# Fitting a nanobody to a Lysobacter DUF4440 protein

Let's begin with the surface our nanobody covers: a patch of beta strands and neighbouring loops on a DUF4440 domain-containing protein from Lysobacter, where charged and polar side chains mingle with hydrophobic ones. Every structure and outcome here is a computed prediction, and real binding may differ.

Here is the target: MRRFLTLVAILLVLSGCSRTPPEQALRRTIAQMQTAIEERDASTLADGVAQDFIGPDGMDRKAAQRLAAVVFLQNKQVGVTLGPLDIKLQPGGATVRCTAAMTGGDSALLPTSGEIYDVTMQWRQDGDDWELVSAEWEPKL

And here is the starting nanobody: QVQLVESGGALVQPGGSLRLSCAASGFTFPILIMRWYRQAPGKEREWVAGMLARSGSTSYEDSVKGRFTISRDDARNTVYLQMNSLKPEDTAVYYCNVWSDGTYWGQGTQVTVSS

The predicted pose of the binder on its target:
């Protein structure tokens, strides 16, 4: 049977009686942010970041949004590939670790830049939604 | 049992200074993020300042930048908020919050700035 037809039973559970499991919802939110980066959609990206976000060197939410805007102005194509997510759920939140490969340039075929980072993120659950409350990243050598 | 206890709230005049303390006890997992929030009467709780434990990076809400400083003393498991150049709009209950193996809140300490 098709995976979509199995969805009929899932739809009854998700739409009528139950919430999405926390980890599944978090993976979906991370995928949405990954897509927003590749579409260079700074507004959707900012919506996923908490008002109390703190990043490297005192980066707040506004600074993170400005950094994304600068990267998007400098690159007509942006690629993001995430390695396996190591998700540790906590009451009301989660810690996520992964590697991230990011590329940029004017062409997806021949990017002019590429970097790999070790990324650590903390996420807070807000109802059915997740928001990024901290992030740290370090270049891999 | 995990506890966060804020202290140091007081009545001060505009332009004055206060130092808030948040004593943490009972944590068996490392504290990863430390934050201060505040809530004025009839308003929603708002973020004030935060610090990443690993790197020591700090961030501040715009209205308090340059006036407030978050810091810590790891030997005492205490988070501080130094508040300088206080204004009447800084009047609120101030809450300590930490992220460890979950998120934890203190009971709050009252700061009142009035002439």
């Amino acid at each position: 049977m098709r995976r979509f037809l199995t969805l009929v039973a899932i739809l009854l559970v998700l739409s009528g009686c139950s919430r999405t499991p926390p980890e599944q919802a978090l993976r979906r939110t991370i995928a949405q942010m990954q897509t927003a980066i590749e579409e260079r959609d700074a507004s959707t990206l900012a919506d996923g970041v908490a008002q109390d976000f703190i990043g490297p060197d005192g980066m707040d939410r506004k600074a993170a949004q400005r950094l994304a805007a600068v990267v998007f102005l400098q690159n007509k194509q942006v690629g993001v590939t995430l390695g396996p997510l190591d998700i540790k759920l906590q009451p009301g939140g989660a810690t996520v670790r992964c590697t991230a490969a990011m590329t940029g340039g004017d062409s997806a075929l021949l990017p002019t830049s590429g970097e790999i980072y070790d990324v650590t993120m903390q996420w807070r659950q807000d109802g059915d939604d997740w928001e990024l409350v901290s992030a740290e990243w370090e270049p891999k050598l | 049992q995990v506890q966060l206890v804020e202290s140091g709230g007081a009545l001060v005049q505009p332009g004055g200074s206060l130092r808030l303390s948040c004593a943490a006890s009972g944590f068996t997992f490392p504290i990863l993020i430390m934050r201060w929030y505040r809530q004025a009467p009839g308003k929603e709780r708002e973020w004030v300042a935060g610090m990443l434990a690993r790197s020591g990076s700090t961030s501040y809400e715009d209205s308090v930048k340059g006036r407030f400083t978050i810091s810590r003393d790891d030997a005492r498991n205490t988070v501080y908020l130094q508040m300088n150049s206080l204004k009447p709009e800084d009047t609120a209950v101030y809450y300590c919050n930490v992220w460890s193996d979950g998120t934890y809140w203190g009971q709050g300490t009252q700061v009142t700035v009035s002439s």

Each trial mutates the best nanobody so far, which we call the parent.

## Trial 1: L52->K and R54->K

We start in CDR2, putting lysine at two positions. In the parent, L52 rests against the target's I54 and E136, and R54 forms a salt bridge with that glutamate while lying near the target's R97.

The double lysine variant should bind less tightly than the parent, according to the prediction. It has no reliable pose to inspect. Lysine keeps the positive charge at 54, but plausibly makes a poor substitute for leucine beside a hydrophobic side chain.

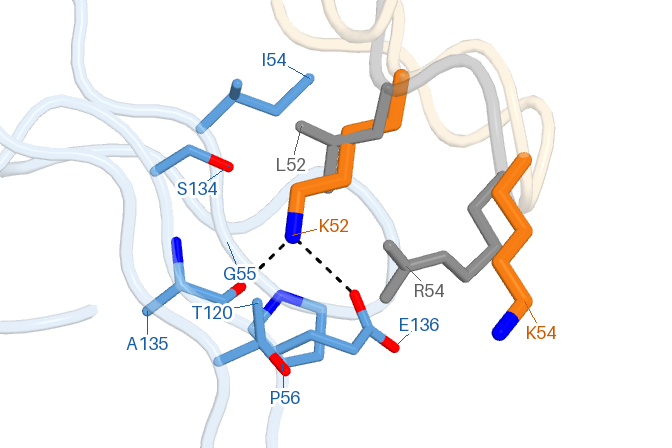
L52->K and R54->K near target I54 and E136, with old side chains in gray, new ones in orange and target residues in blue. The close-ups each come from a single predicted structure, whose polar contacts are dashed; only those that persist from model to model count as bonds in the text.

## Trial 2: S55->T and D101->Q

The binder's S55, in CDR2, hydrogen-bonds to the target's E136. Over in CDR3, D101 just grazes the target's Q90 and P91.

When we evaluate the pair, predicted binding is weaker than the parent's. Q101 settles against target Q90, but T55 loses the hydrogen bond, and binder L52 also loses its packing against E136. Those losses may outweigh the gain, though we cannot separate the two mutations.

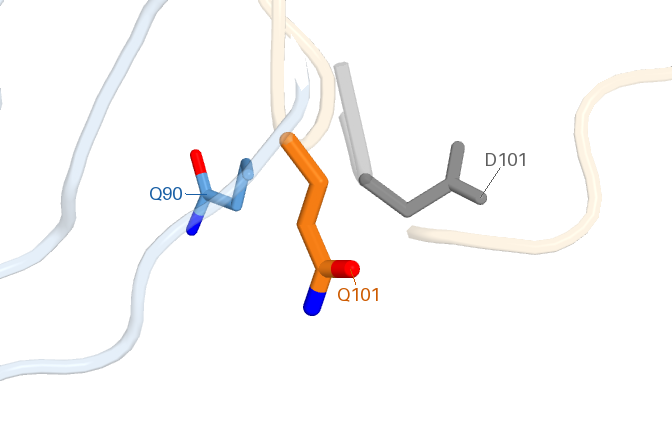
D101->Q beside the target's Q90.

## Trial 3: D101->M

Now D101, with its faint contact to target Q90 and P91, changes alone, from a short acid to a flexible hydrophobic residue.

The predicted consequence is greatly weakened binding, with no dependable placement of the nanobody. The aspartate's sparse contacts don't explain so large an effect.

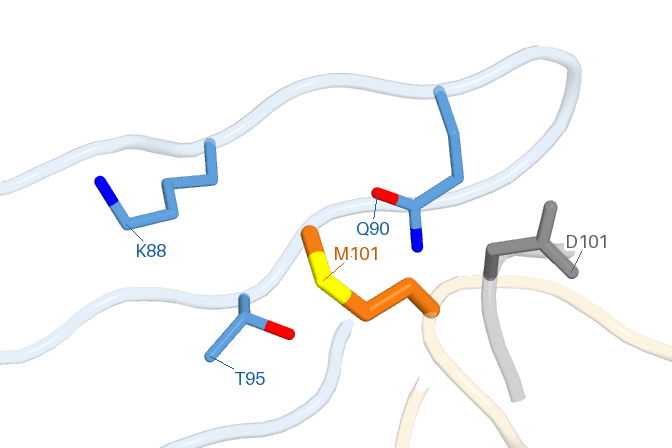
D101->M with target K88, Q90 and T95.

## Trial 4: A53->G and W99->N

A53 in CDR2 has no lasting contact with the target. W99 in CDR3 lies against target G93, Q122, W123, R124 and V133, and hydrogen-bonds to Q90.

We expect this variant to bind far less tightly than the parent. Its pose is uncertain. Asparagine probably cannot cover the surface that the broad indole ring does, although glycine may also loosen CDR2.

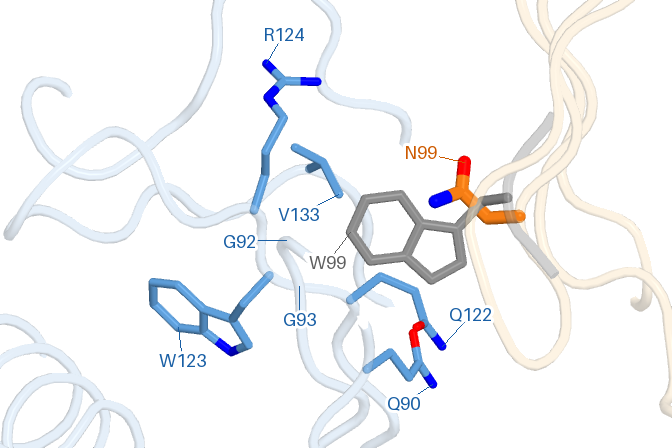
W99->N among target Q90, G93, Q122, W123, R124 and V133.

## Trial 5: W99->F and D101->L

Suppose position 99 stays aromatic. Phenylalanine replaces the tryptophan lying across target Q122 to R124, while leucine replaces the aspartate that skims target Q90 and P91.

On evaluation, this binder is predicted to bind much more weakly than the parent, and no trustworthy pose emerges. Phenylalanine is smaller and lacks tryptophan's hydrogen-bond donor. But remember that a hydrophobic residue at 101 is costly by itself in this parent, so either mutation could be responsible.

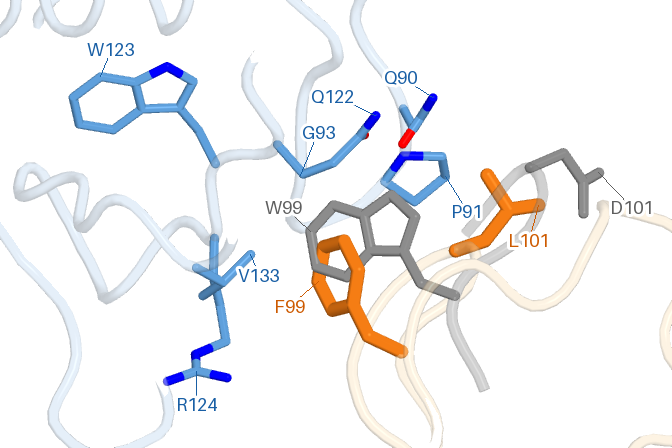
W99->F and D101->L with target Q90, P91, Q122 and R124.

## Trial 6: I33->L and L52->I

Here we swap isomers. I33 in CDR1 brushes the target's I54, Q122, V133 and S134, and L52 leans on target I54 and E136.

The modelled consequence is binding preserved at about the parent's level. L33 now meets target Q122 and S134, and I52 keeps its partners while adding target G55. Meanwhile, binder R35 loses its hydrogen bonds to the backbone of target D52 and V133. Gains and losses seem to cancel, and we keep the parent.

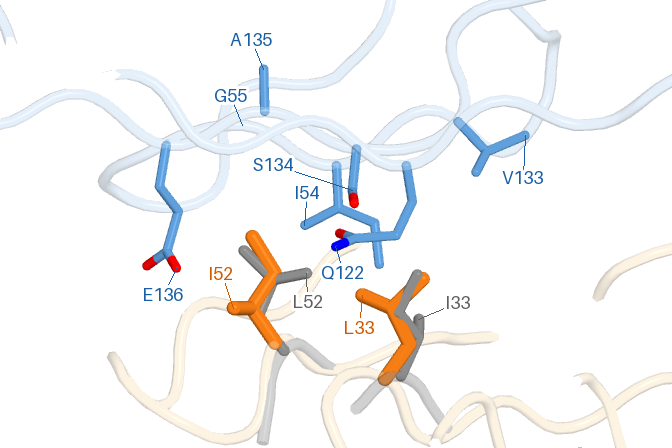
I33->L and L52->I near target I54, G55, Q122, S134 and E136.

## Trial 7: L52->F and G102->H

Both of these mutations add a ring. One goes where L52 meets target I54 and E136, the other where G102 in CDR3 lightly touches target P91.

This variant is expected to bind far less tightly than the parent. It cannot be placed with confidence, so we can only infer a cause: phenylalanine may crowd a site suited to aliphatic side chains, or CDR3 may need glycine's flexibility.

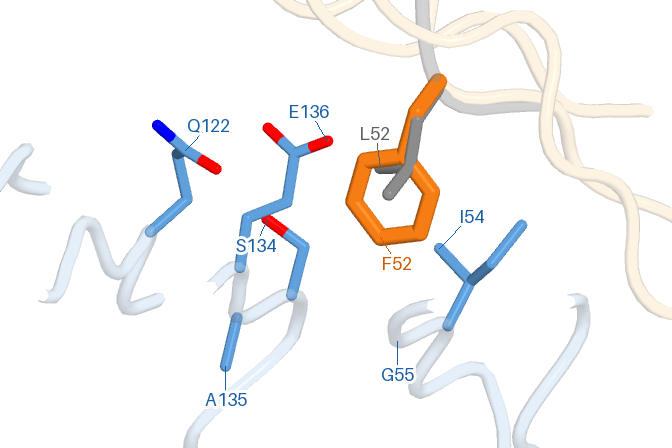
L52->F laid onto the parent's pose, near target I54, G55 and E136.

## Trial 8: R35->N and W99->G

R35 in CDR1 makes a salt bridge with target D52 and hydrogen-bonds to the backbone of D52 and V133. W99 covers the target patch around Q122, R124 and V133.

Evaluating the two together, we get weaker predicted binding than the parent's, and no settled pose. Asparagine lacks arginine's charge and reach, and glycine has no side chain to pack, so two anchors are probably lost at once.

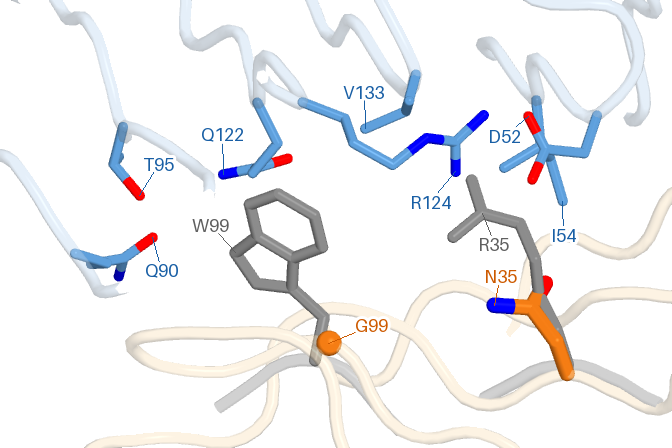
R35->N and W99->G laid onto the parent's pose, with target D52, Q122, R124 and V133.

## Trial 9: I31->P and S55->T

I31 in CDR1 makes no steady contact with the target. S55, as you'll recall, hydrogen-bonds to target E136.

The predicted consequence is strengthened binding, and this variant becomes the parent. P31 still has no regular partner, and T55 only grazes E136. The gains lie elsewhere: binder R54 and S57 pack against target E136 and D57 respectively, and binder T103 forms a backbone hydrogen bond with target P91. Proline may steady CDR1, but neither mutation is tested alone.

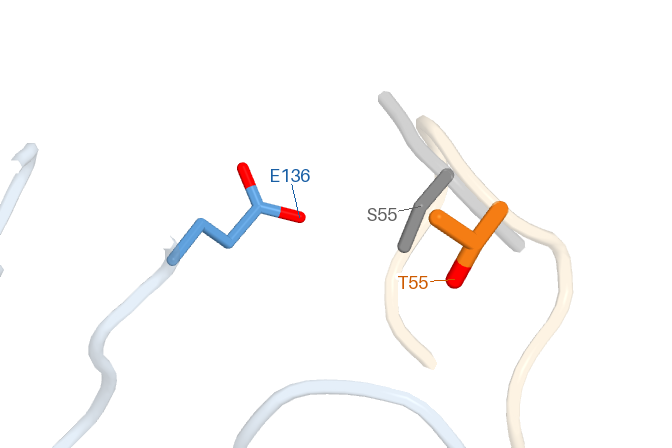
S55->T beside the target's E136.

## Trial 10: P31->I and T103->N

We return P31, which has no steady target contact, to isoleucine. We also replace T103 in CDR3, which bonds backbone to backbone with target P91 and rests on G92.

By prediction, this variant should bind far less tightly than its parent. Its position on the target is unresolved. Losing proline's rigidity could matter, as could losing threonine's branched side chain, which favors an extended backbone.

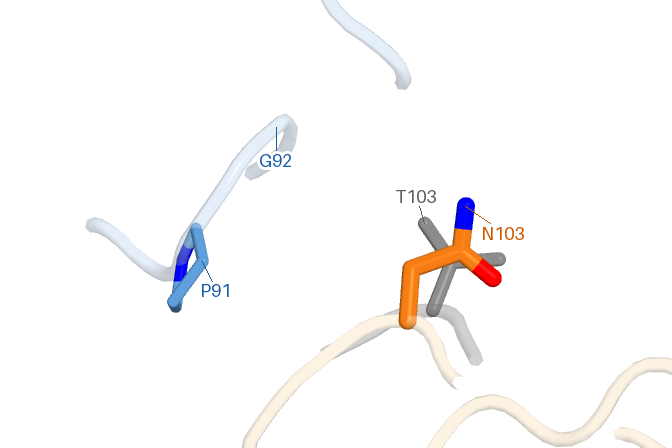
T103->N with target P91 and G92.

## Trial 11: S100->P

S100 sits beside the tryptophan in CDR3 and, in this parent, hardly reaches the target's Q90.

Evaluated with proline here, the nanobody is predicted to bind much more strongly, and we carry it forward. P100 packs against Q90. Farther away, binder I33 gains contact with target I54, and binder S59 with target G58, although T103 loses its backbone bond. This single mutation earns the credit, probably because the ring both offers a packing surface and restrains the loop.

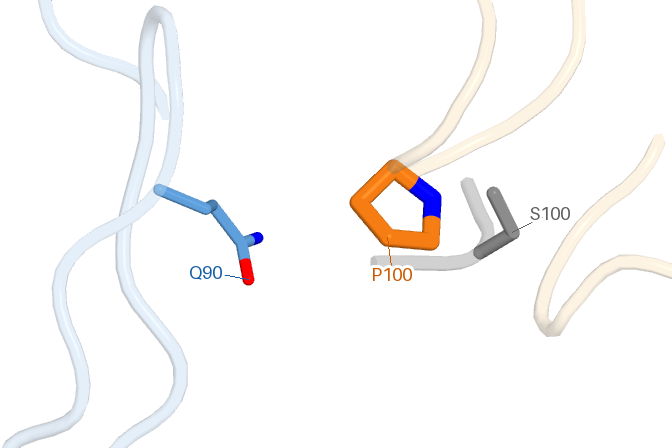
S100->P beside the target's Q90.

## Trial 12: L32->M and P100->T

L32 in CDR1 makes only glancing contact with target Q122, while P100 sits against target Q90.

The computed consequence is greatly weakened binding. M32 does reach Q122, but T100 merely brushes Q90, and binder I33 shifts from target I54 to Q122. Given the previous trial, losing proline is the likelier cause, though methionine may contribute.

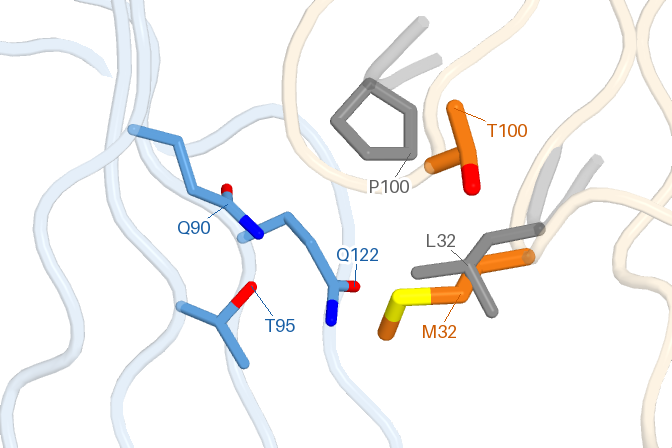
L32->M and P100->T with target Q90, T95 and Q122.

## Trial 13: T103->V

T103 now only skims the target's P91. Valine keeps its branched shape but trades the hydroxyl for a methyl group.

The valine variant is expected to bind less tightly than the parent. V103 gains a backbone hydrogen bond to target P91 and contact with G92. However, binder P100 loses its packing on target Q90, W99 its hydrogen bond to target Q122, and I33 its packing on target I54. The local gain seems to cost the fit elsewhere.

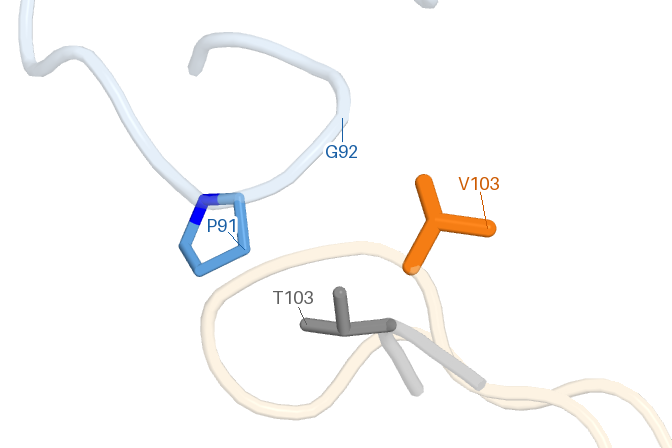
T103->V near target P91 and G92, with the parent laid onto the variant's pose.

## Trial 14: D101->M and T103->V

Now we combine two mutations we have met separately. In the parent, D101 has no stable target contact, and T103 lightly touches target P91.

Evaluated together, they give stronger predicted binding, and we have a new parent. V103 packs against P91 without the losses we just saw, while M101 finds no steady partner. Only methionine distinguishes this variant from the previous one, so it helps here, despite its large cost in the starting design. Its contacts don't explain why; perhaps it alters how the proline-containing loop sits.

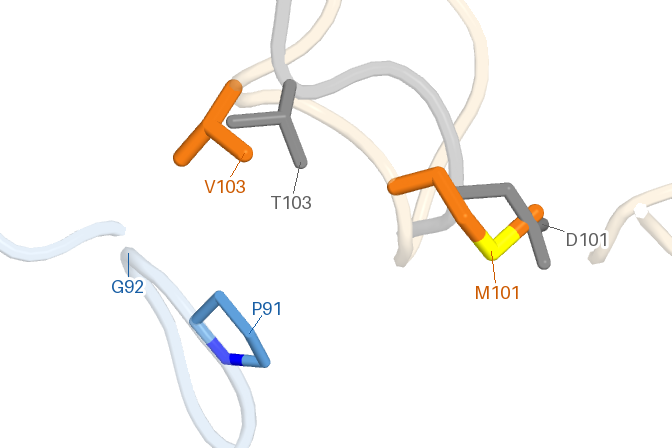
D101->M and T103->V with target P91 and G92.

## Trial 15: L32->F and R54->N

L32 still grazes the target's Q122. R54 in this parent forms salt bridges with both E136 and E138 of the target.

The predicted consequence is weakened binding, so the parent stays. F32 lies against Q122 and N54 hydrogen-bonds to E136, but both salt bridges disappear. A short, neutral amide probably serves this acidic pair less well, although we cannot exclude a cost from phenylalanine.

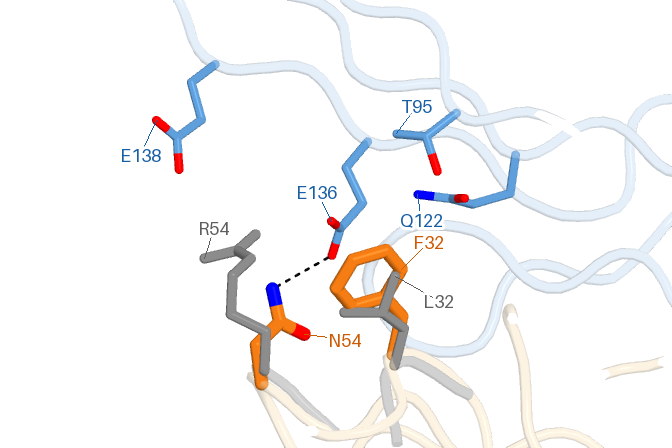
L32->F and R54->N with target T95, Q122, E136 and E138.

## What this target wants from a binder

Our best design comes from trial 14 and carries I31->P, S55->T, S100->P, D101->M and T103->V. It is predicted to bind far better than the start, with a confidently modelled interface.

Here is its sequence: QVQLVESGGALVQPGGSLRLSCAASGFTFPPLIMRWYRQAPGKEREWVAGMLARTGSTSYEDSVKGRFTISRDDARNTVYLQMNSLKPEDTAVYYCNVWPMGVYWGQGTQVTVSS

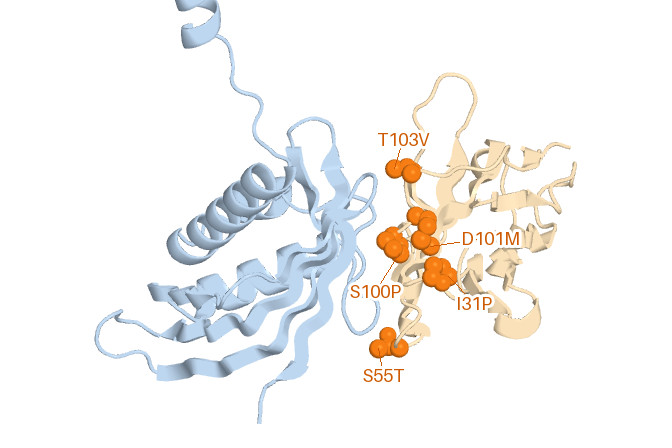
The whole final complex, with the target in pale blue, the binder in pale orange and side chains that differ from the start as orange spheres.

So what do the predictions favor? First, complementary charges. Binder R35 pairs with target D52, and binder R54 with target E136 and E138. The framework, which these trials leave untested, adds Y37 and W47 against target D52, along with salt bridges from K65 to target D60 and from D62 to target K62.

Second, they favor hydrophobic side chains of suitable size: tryptophan at binder position 99, across target Q122 to R124 and V133, and leucine or isoleucine at 33 and 52, around target I54.

Third, they favor proline at binder position 100, against target Q90. With that in place, M101 and V103 help as a pair, just as P31 and T55 do earlier.

The predictions discourage shrinking W99 or R35, replacing R54, and putting charge or an aromatic ring at 52, though each warning rests on paired mutations. Finally, be wary of chasing one extra contact, or of assuming that a mutation behaves alike in every parent. On this target, predicted binding appears to depend on how the loops fit together.